The starting design is an antibody Fv that sits against a largely helical face of an ABM domain-containing protein from the Bacteroidota/Chlorobiota group.

Starting design: VH: QVQLLESGGKLVKPGGSLRLSCAASGFTFSRRSMIWIRQAPGKGLEWISYINGSGSKIIYADSLMGRFTISRDNAKNSLYLQMNSLRTEDTAVYYCAREGGFGDGIAEALNALDHWGQGTLVTVSS VL: DIVMTQSPLSLPVTPGEPASISCRSSQSVLYKNIADLLEWYLQKPGQSPQLLIYLNHLRASGVPDRFSGSGSGTDFTLKISRVEAEDAGVYYCMQSLEYPYTFGGGTKVEIK

Target: MNRILFQINYDVFPDKREEYIQTIKELESYMRSHTDHNYMVVEDKNKTNSFTEVYILKDEAEFDGMEDEMDDTIYSLTTKILSQYVVDGKTRYSTFYEVN

Predicted starting complex, target first:
Amino acid sequence: MNRILFQINYDVFPDKREEYIQTIKELESYMRSHTDHNYMVVEDKNKTNSFTEVYILKDEAEFDGMEDEMDDTIYSLTTKILSQYVVDGKTRYSTFYEVN
Amino acid sequence: QVQLLESGGKLVKPGGSLRLSCAASGFTFSRRSMIWIRQAPGKGLEWISYINGSGSKIIYADSLMGRFTISRDNAKNSLYLQMNSLRTEDTAVYYCAREGGFGDGIAEALNALDHWGQGTLVTVSS
Amino acid sequence: DIVMTQSPLSLPVTPGEPASISCRSSQSVLYKNIADLLEWYLQKPGQSPQLLIYLNHLRASGVPDRFSGSGSGTDFTLKISRVEAEDAGVYYCMQSLEYPYTFGGGTKVEIK
Repeated sequence: MNRILFQINYDVFPDKREEYIQTIKELESYMRSHTDHNYMVVEDKNKTNSFTEVYILKDEAEFDGMEDEMDDTIYSLTTKILSQYVVDGKTRYSTFYEVN
Repeated sequence: QVQLLESGGKLVKPGGSLRLSCAASGFTFSRRSMIWIRQAPGKGLEWISYINGSGSKIIYADSLMGRFTISRDNAKNSLYLQMNSLRTEDTAVYYCAREGGFGDGIAEALNALDHWGQGTLVTVSS
Repeated sequence: DIVMTQSPLSLPVTPGEPASISCRSSQSVLYKNIADLLEWYLQKPGQSPQLLIYLNHLRASGVPDRFSGSGSGTDFTLKISRVEAEDAGVYYCMQSLEYPYTFGGGTKVEIK
């Protein structure tokens, strides 16, 4: 059984940094209260305003279930981030499987 | 690489029934919401029906009046539209489309129809 | 249902010139004061539609930067800064705020 590391990387406009951080902390808090996902948000040490949302998922079933967990709150916070804070709305996805 | 391929369109008489299929490949089908859209000859686009990834949420345009049923078989990567009591105004090219969303990325093309099939023609005529 | 109205119906354009297409909704498509849920599609002759713009202002993957969306609330504009021959086709706006999602009537862009 292999855990899955799922990452979503994007650049945030410098003049929107503080609004982004407020919003992503709200999303992080909501995820912890309403889901069982191991979720964190990190910033690239070498690239200011490059942020990555990180999920550590136990299996494919948990990954497949993420759509069903997107309620109105998660949708609205995600839409706000994409529409208002992310440069060109461009996101980069990476999926990795644990090596056993 | 994302591919959607509709099939099953043909000539049927008014009052008849027809089942359309949409074969999906190049993405995790079970993680994406799917939509049927139609386009009458020489006309614009009409949204018909929506089904979410698991199939637990289904929505129809009121204009269908309960005559159409959307379904999916995630094991076969297939989307279906069962059309009953067909009328001449149902004559159209029928497209399946994929909604943007979660699975390959949280923030990709939300609510938008990011990939469309080639379409299949349904003709309802005496 | 939200009614989407496009103008002009037909738009002949000389290659290299700008083009502008209007879309108006019968009610606001602004979602929770966050974003306008407004999309643009291009249907080239003999093809199925393809996504150009979502959330009113974000370009879909692979869409050139000569395409841009603007406007808010009920009035929206798609601009093509320098029209190319491959841009010919019918452009549709769509609202995705509420079911049923509804399309504008289309704007046919012809290259002269």

Every structure and outcome here comes from computation, not measurement. Residues are numbered sequentially along each chain, rather than by an antibody convention.

In CDR-H1, heavy Arg31 forms salt bridges with target Glu60 and Asp64. In CDR-H3, heavy Phe102 lies against target Met66 and Met70, and heavy Leu110 against target Tyr75 and Thr79. CDR-L1 follows the target's helical surface from Asp72 to Gln84, while CDR-L2 covers target Leu82, Ser83 and Gly89. Each mutant is made from, and compared with, the best design so far, called the template.

Heavy Thr28His/Arg31Tyr/Gly53Lys with light His57Tyr appears strongly detrimental to predicted binding. Heavy Tyr31 still touches target Phe63 and hydrogen-bonds to Asp64, but a neutral ring cannot keep arginine's salt bridges. Light Tyr57 holds the backbone of target Ser83 while losing the bond to its side chain, and light Leu58 leaves target Leu82. Heavy Lys53 gains salt bridges to target Glu67 and Asp68, and heavy His28 makes no lasting contact. The losses seem to outweigh the gain, though no single replacement can be blamed.

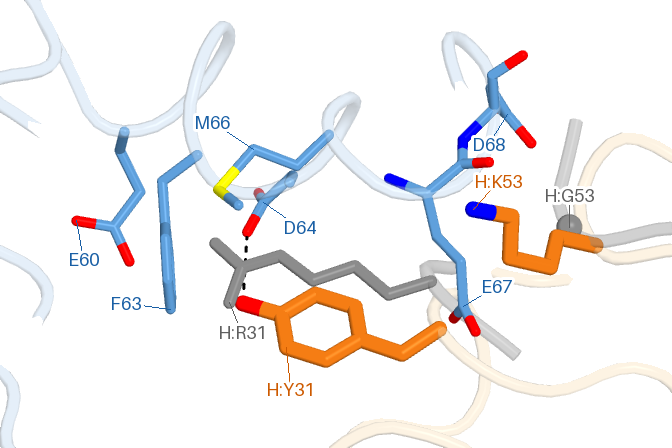
Heavy Arg31Tyr/Gly53Lys near target Glu60, Asp64, Glu67 and Asp68, with old side chains in gray, new ones in orange and target residues in blue. In every panel, a dashed line is a polar contact in that particular model; the description keeps to bonds found in a majority of the models.

If heavy Arg31Lys/Ile106Leu/Leu110Pro and light Ile34Val are applied, binding is expected to stay flat. Heavy Lys31 keeps the positive charge but loses the salt bridges, and the shorter light Val34 no longer reaches target Ser76 or Thr79. Heavy Pro110 meets target Leu82 instead of Tyr75 and Thr79, while heavy 106 stays peripheral. Gains and losses may be cancelling, and the starting design remains the template.

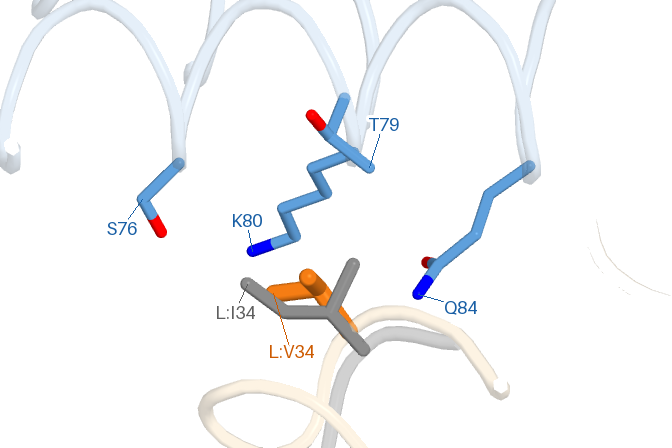
Light Ile34Val beside target Ser76, Thr79, Lys80 and Gln84.

Carrying light Leu58Val, the binder is predicted to bind the target less readily. Leucine spans target Leu82 and Gly89, whereas valine, one carbon shorter, reaches only Gly89. Neighbouring light His57 also loses its hydrogen bond to the side chain of target Ser83. Leucine's length probably helps seat this part of CDR-L2, and it stays.

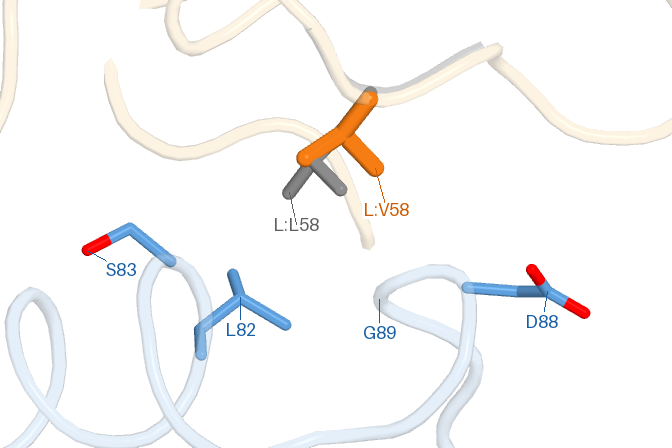
Light Leu58Val with target Leu82, Ser83, Asp88 and Gly89.

When heavy Leu110Pro alone is introduced, modelled binding improves, and this mutant becomes the template. Proline keeps the contact with target Tyr75 and exchanges Thr79 for the more hydrophobic Leu82. Its ring also restricts the backbone, which may steady CDR-H3. The result suggests that its earlier companions, taken together, masked its benefit.

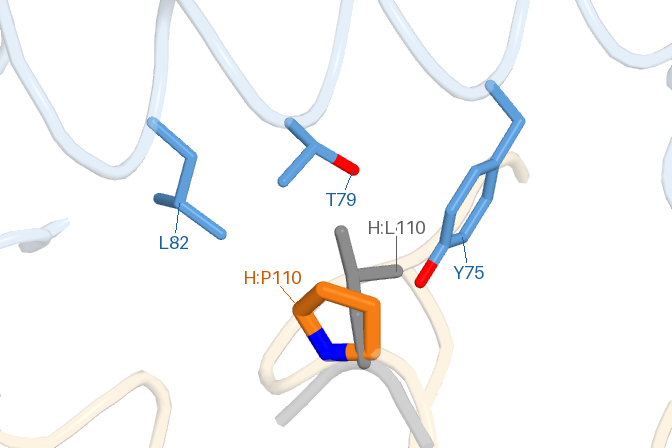
Heavy Leu110Pro among target Tyr75, Thr79 and Leu82.

Per the model, heavy Asp104Glu probably leaves recognition of the target intact. In CDR-H3, aspartate rests against target Phe63, while the longer glutamate only grazes target Tyr93. The charge is conserved and the lost contact seems to matter little. The template keeps aspartate.

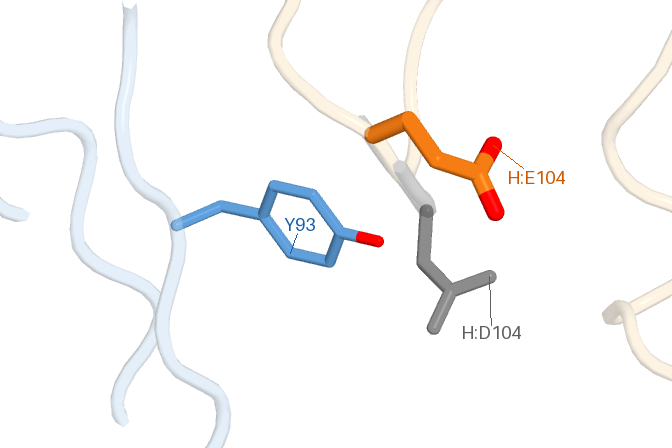
Heavy Asp104Glu near target Tyr93, with the old binder laid onto the new pose.

If heavy Glu108Phe is built in, the target is expected to find the binder an essentially unchanged partner. Glutamate hardly reaches target Tyr93, whereas phenylalanine lies against target Met70 and Thr78 and makes a backbone hydrogen bond to Tyr93. An aromatic ring suits a methionine surface, but heavy Pro110 loses target Leu82, perhaps offsetting the gain. This mutant is set aside.

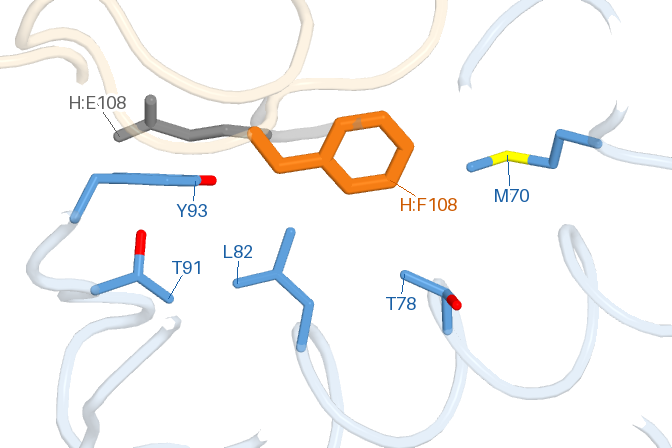
Heavy Glu108Phe with target Met70, Thr78, Leu82 and Tyr93.

With heavy Pro110Arg, the binder is predicted to bind about as before. Arginine touches target Tyr75 and Leu82 just as proline does, presumably through the hydrocarbon part of its side chain. Since a flexible residue does as well as a rigid one, shared packing explains the advantage over leucine better than stiffness does. Proline stays.

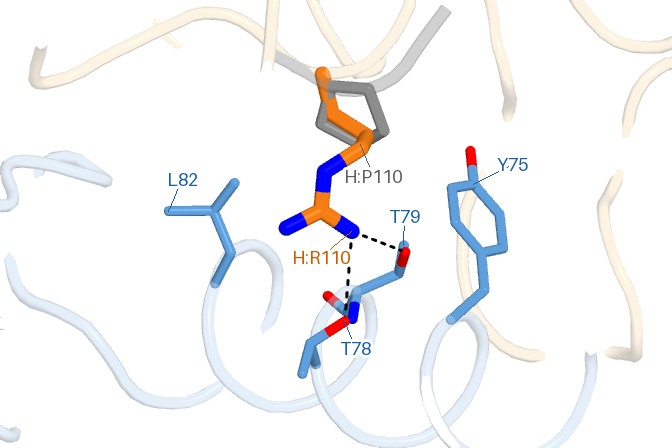
Heavy Pro110Arg beside target Tyr75, Thr78, Thr79 and Leu82.

When heavy Arg31Ser and light Tyr31Ile/Tyr54Lys/Leu55Arg are introduced, computed binding is greatly weakened. The mutant cannot be placed reliably on the target, so only the old contacts offer clues. Heavy Arg31 supplies salt bridges, light Tyr31 hydrogen-bonds to target Asp72 and covers Tyr75 and Ser76, and light Leu55 lies on target Leu82 and Ser83, with the framework residue light Tyr54 close by. Removing these contacts and putting positive charges beside a hydrophobic patch could both be costly, but the effects cannot be separated.

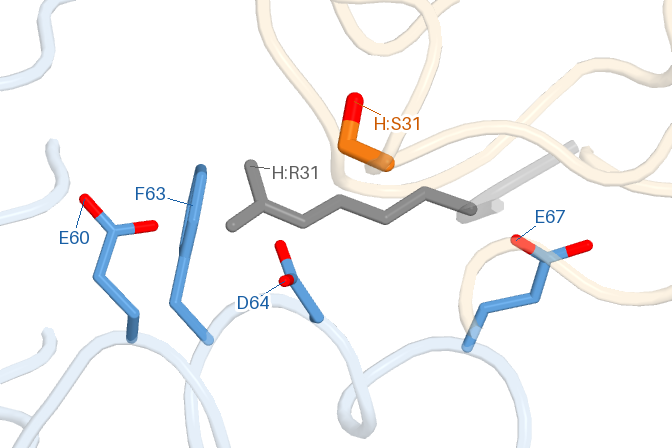
Heavy Arg31Ser with target Glu60, Phe63, Asp64 and Glu67.

Per the model, heavy Ser30Arg probably enhances recognition of the target. Serine scarcely reaches target Asp64, but arginine lies along it and forms salt bridges with both Glu60 and Asp64. In CDR-H2, heavy Asn52 also gains a hydrogen bond to target Asp68. The acidic patch apparently has room for another long, positive side chain beside heavy Arg31. The template now carries heavy Ser30Arg/Leu110Pro.

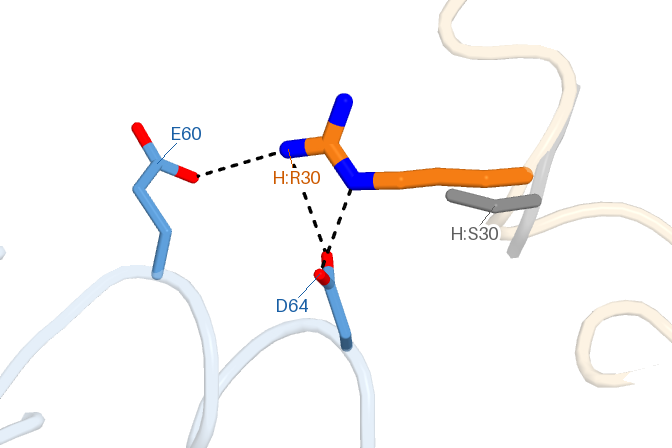
Heavy Ser30Arg next to target Glu60 and Asp64.

Given heavy Ile106Pro, the binder is expected to be much the same partner for the target. Either residue only brushes target Tyr93. Packing against that tyrosine passes from heavy Glu108 to heavy Ala107, which looks like an even exchange, and the template is unchanged.

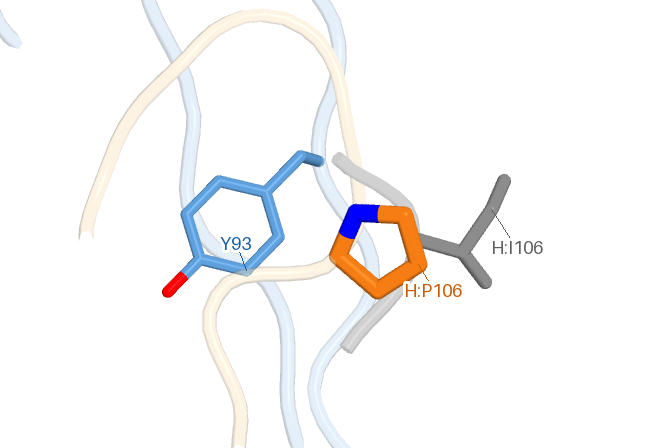
Heavy Ile106Pro near target Tyr93.

Heavy Asp104Glu, tried on this newer template, again appears inconsequential for predicted binding. Here aspartate makes only glancing contact with target Thr95, and glutamate with target Phe6 and Phe63. Neither acid seems to carry much of the interface, and aspartate is retained.

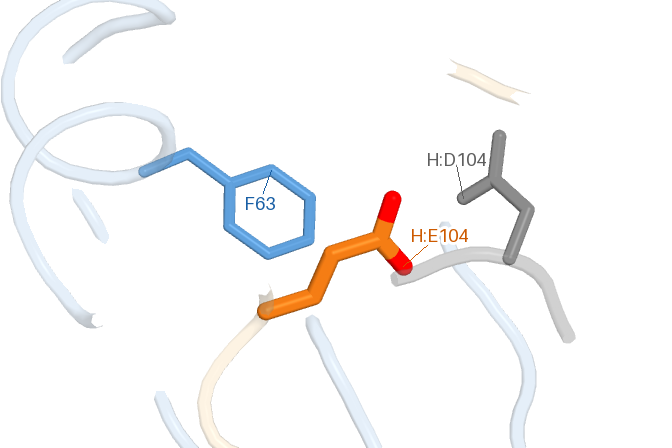
Heavy Asp104Glu near target Phe63, with the old binder superimposed on the new pose.

If heavy Ala112Gly is applied, modelled binding stays level. Neither residue makes a lasting contact with the target from this part of CDR-H3, so the methyl group seems dispensable. Removing it brings no clear gain either, and alanine remains.

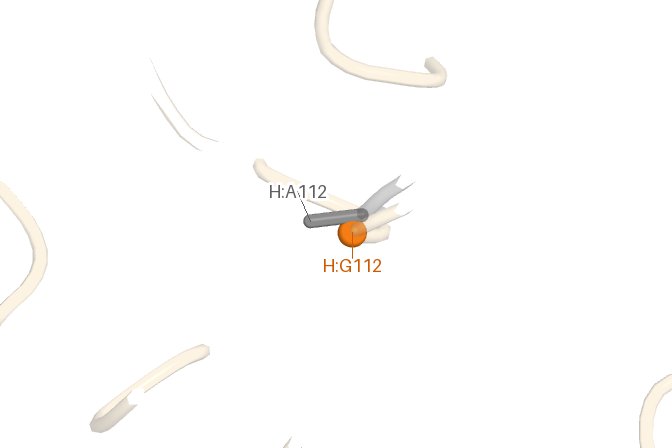
Heavy Ala112Gly, with no target residue close enough to be drawn.

Bearing heavy Phe102Leu and light Ala35Tyr/Leu55Phe/Leu58Tyr, the binder is predicted to bind far less readily. No trustworthy arrangement of the complex emerges. In the template, heavy Phe102 touches target Ile8 and Met70, light Ala35 sits at the edge of target Thr79 and Ser83, and both light-chain leucines fit against target Leu82. Three added aromatic rings may overcrowd the light chain's side of the interface, although this mutant cannot show which replacement does the harm.

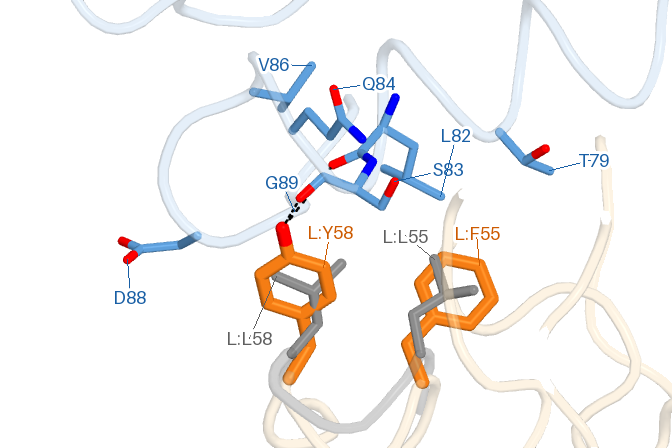
Light Leu55Phe/Leu58Tyr with target Thr79, Leu82, Ser83 and Gly89.

When heavy Ser33Ala/Phe102Arg/Gly103Thr/Glu108Ala is introduced, computed binding is left essentially unchanged. Heavy Ala33 loses serine's hydrogen bond to target Glu67, but heavy Thr103 and the backbone of heavy Arg102 now bond to that glutamate. The arginine also keeps target Met70 and trades packing against Ile8 for a hydrogen bond to Tyr55. Heavy Ala108 touches target Thr78 instead of Tyr93, which heavy Ala107 takes up, and heavy Pro110 loses target Leu82. New hydrogen bonds need not bring a net gain, perhaps because polar groups must shed water to form them. The template stands.

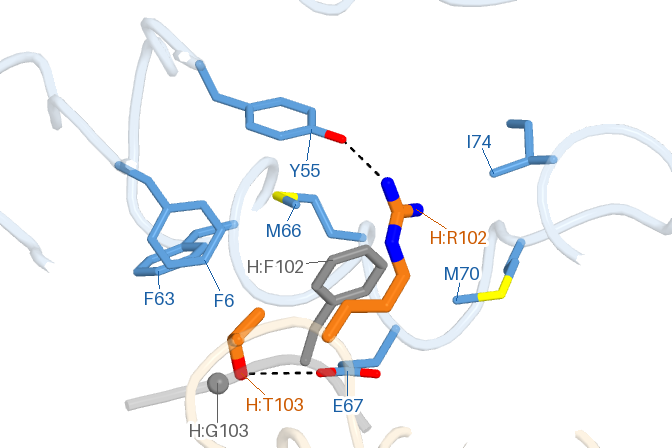
Heavy Phe102Arg/Gly103Thr among target Tyr55, Phe63, Glu67 and Met70.

Per the model, heavy Phe102Leu/Ile106Pro/Glu108Phe/Asn111Tyr probably enhances recognition, and all four replacements are kept. Heavy Leu102 holds target Ile8 but gives up Met70, which heavy Phe108, leaving Tyr93, now covers along with Met66 and Thr78. Heavy Pro106 settles against target Glu67. Heavy Tyr111 exchanges asparagine's hydrogen bond to target Tyr75 for packing against Leu82, which heavy Pro110 releases. Elsewhere, heavy Ser56 takes over from Asn52 in bonding to target Asp68, and light Tyr54 loses a hydrogen bond to the backbone of target Gly89. Heavy Ile106Pro and Glu108Phe each change little alone, so the gain may come from the other replacements or from the loop repacking as a whole.

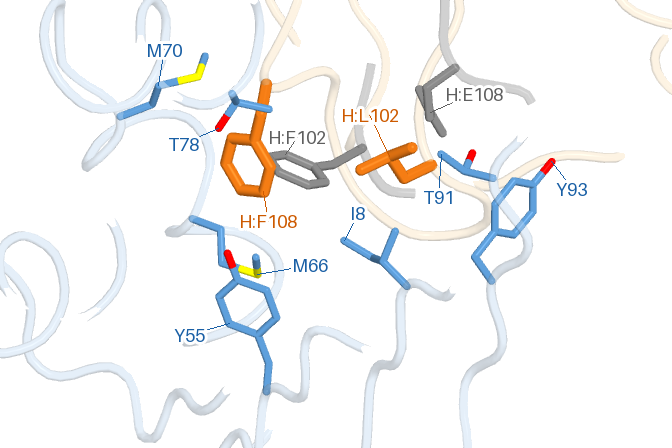
Heavy Phe102Leu/Glu108Phe near target Ile8, Met66, Met70 and Thr78, with the old binder laid onto the new pose.

The best design overall carries heavy Ser30Arg/Phe102Leu/Ile106Pro/Glu108Phe/Leu110Pro/Asn111Tyr with the original light chain. Its interface is modelled with confidence, and it is predicted to bind far better than the starting design.

Final design: VH: QVQLLESGGKLVKPGGSLRLSCAASGFTFRRRSMIWIRQAPGKGLEWISYINGSGSKIIYADSLMGRFTISRDNAKNSLYLQMNSLRTEDTAVYYCAREGGLGDGPAFAPYALDHWGQGTLVTVSS VL: DIVMTQSPLSLPVTPGEPASISCRSSQSVLYKNIADLLEWYLQKPGQSPQLLIYLNHLRASGVPDRFSGSGSGTDFTLKISRVEAEDAGVYYCMQSLEYPYTFGGGTKVEIK

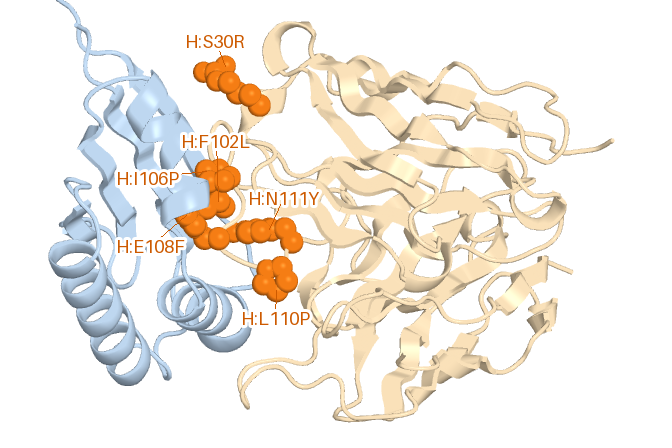
The whole final complex, with the target in pale blue, the binder in pale orange and the side chains that differ from the start as orange spheres.

At the target's acidic Glu60 and Asp64, the predictions favor arginines at heavy 30 and 31. Neither lysine nor tyrosine reproduces the salt bridges of heavy Arg31, although each is seen only alongside other replacements. Nearby, small polar side chains at heavy 33, 54 and 56 supply hydrogen bonds to target Glu67 and Asp68.

Across target Ile8, Met66, Met70, Tyr75, Thr78 and Leu82, the predictions favor a CDR-H3 that offers nonpolar surface. Heavy Leu102, Phe108 and Tyr111 provide it, supported as a set together with Pro106. At heavy 110, proline is preferred to leucine, and arginine does about as well. Conservative replacements at heavy 104 and 112 offer little.

Along target Asp72 to Gly89, the predictions favor keeping the light chain's fit: positive Lys32 for the aspartate, Tyr31 and Ile34 against the helix, His57 to hydrogen-bond with target Ser83, and leucines at 55 and 58 around target Leu82. They argue against shortening light Leu58 and, less certainly, against loading that region with positive charges or bulky rings.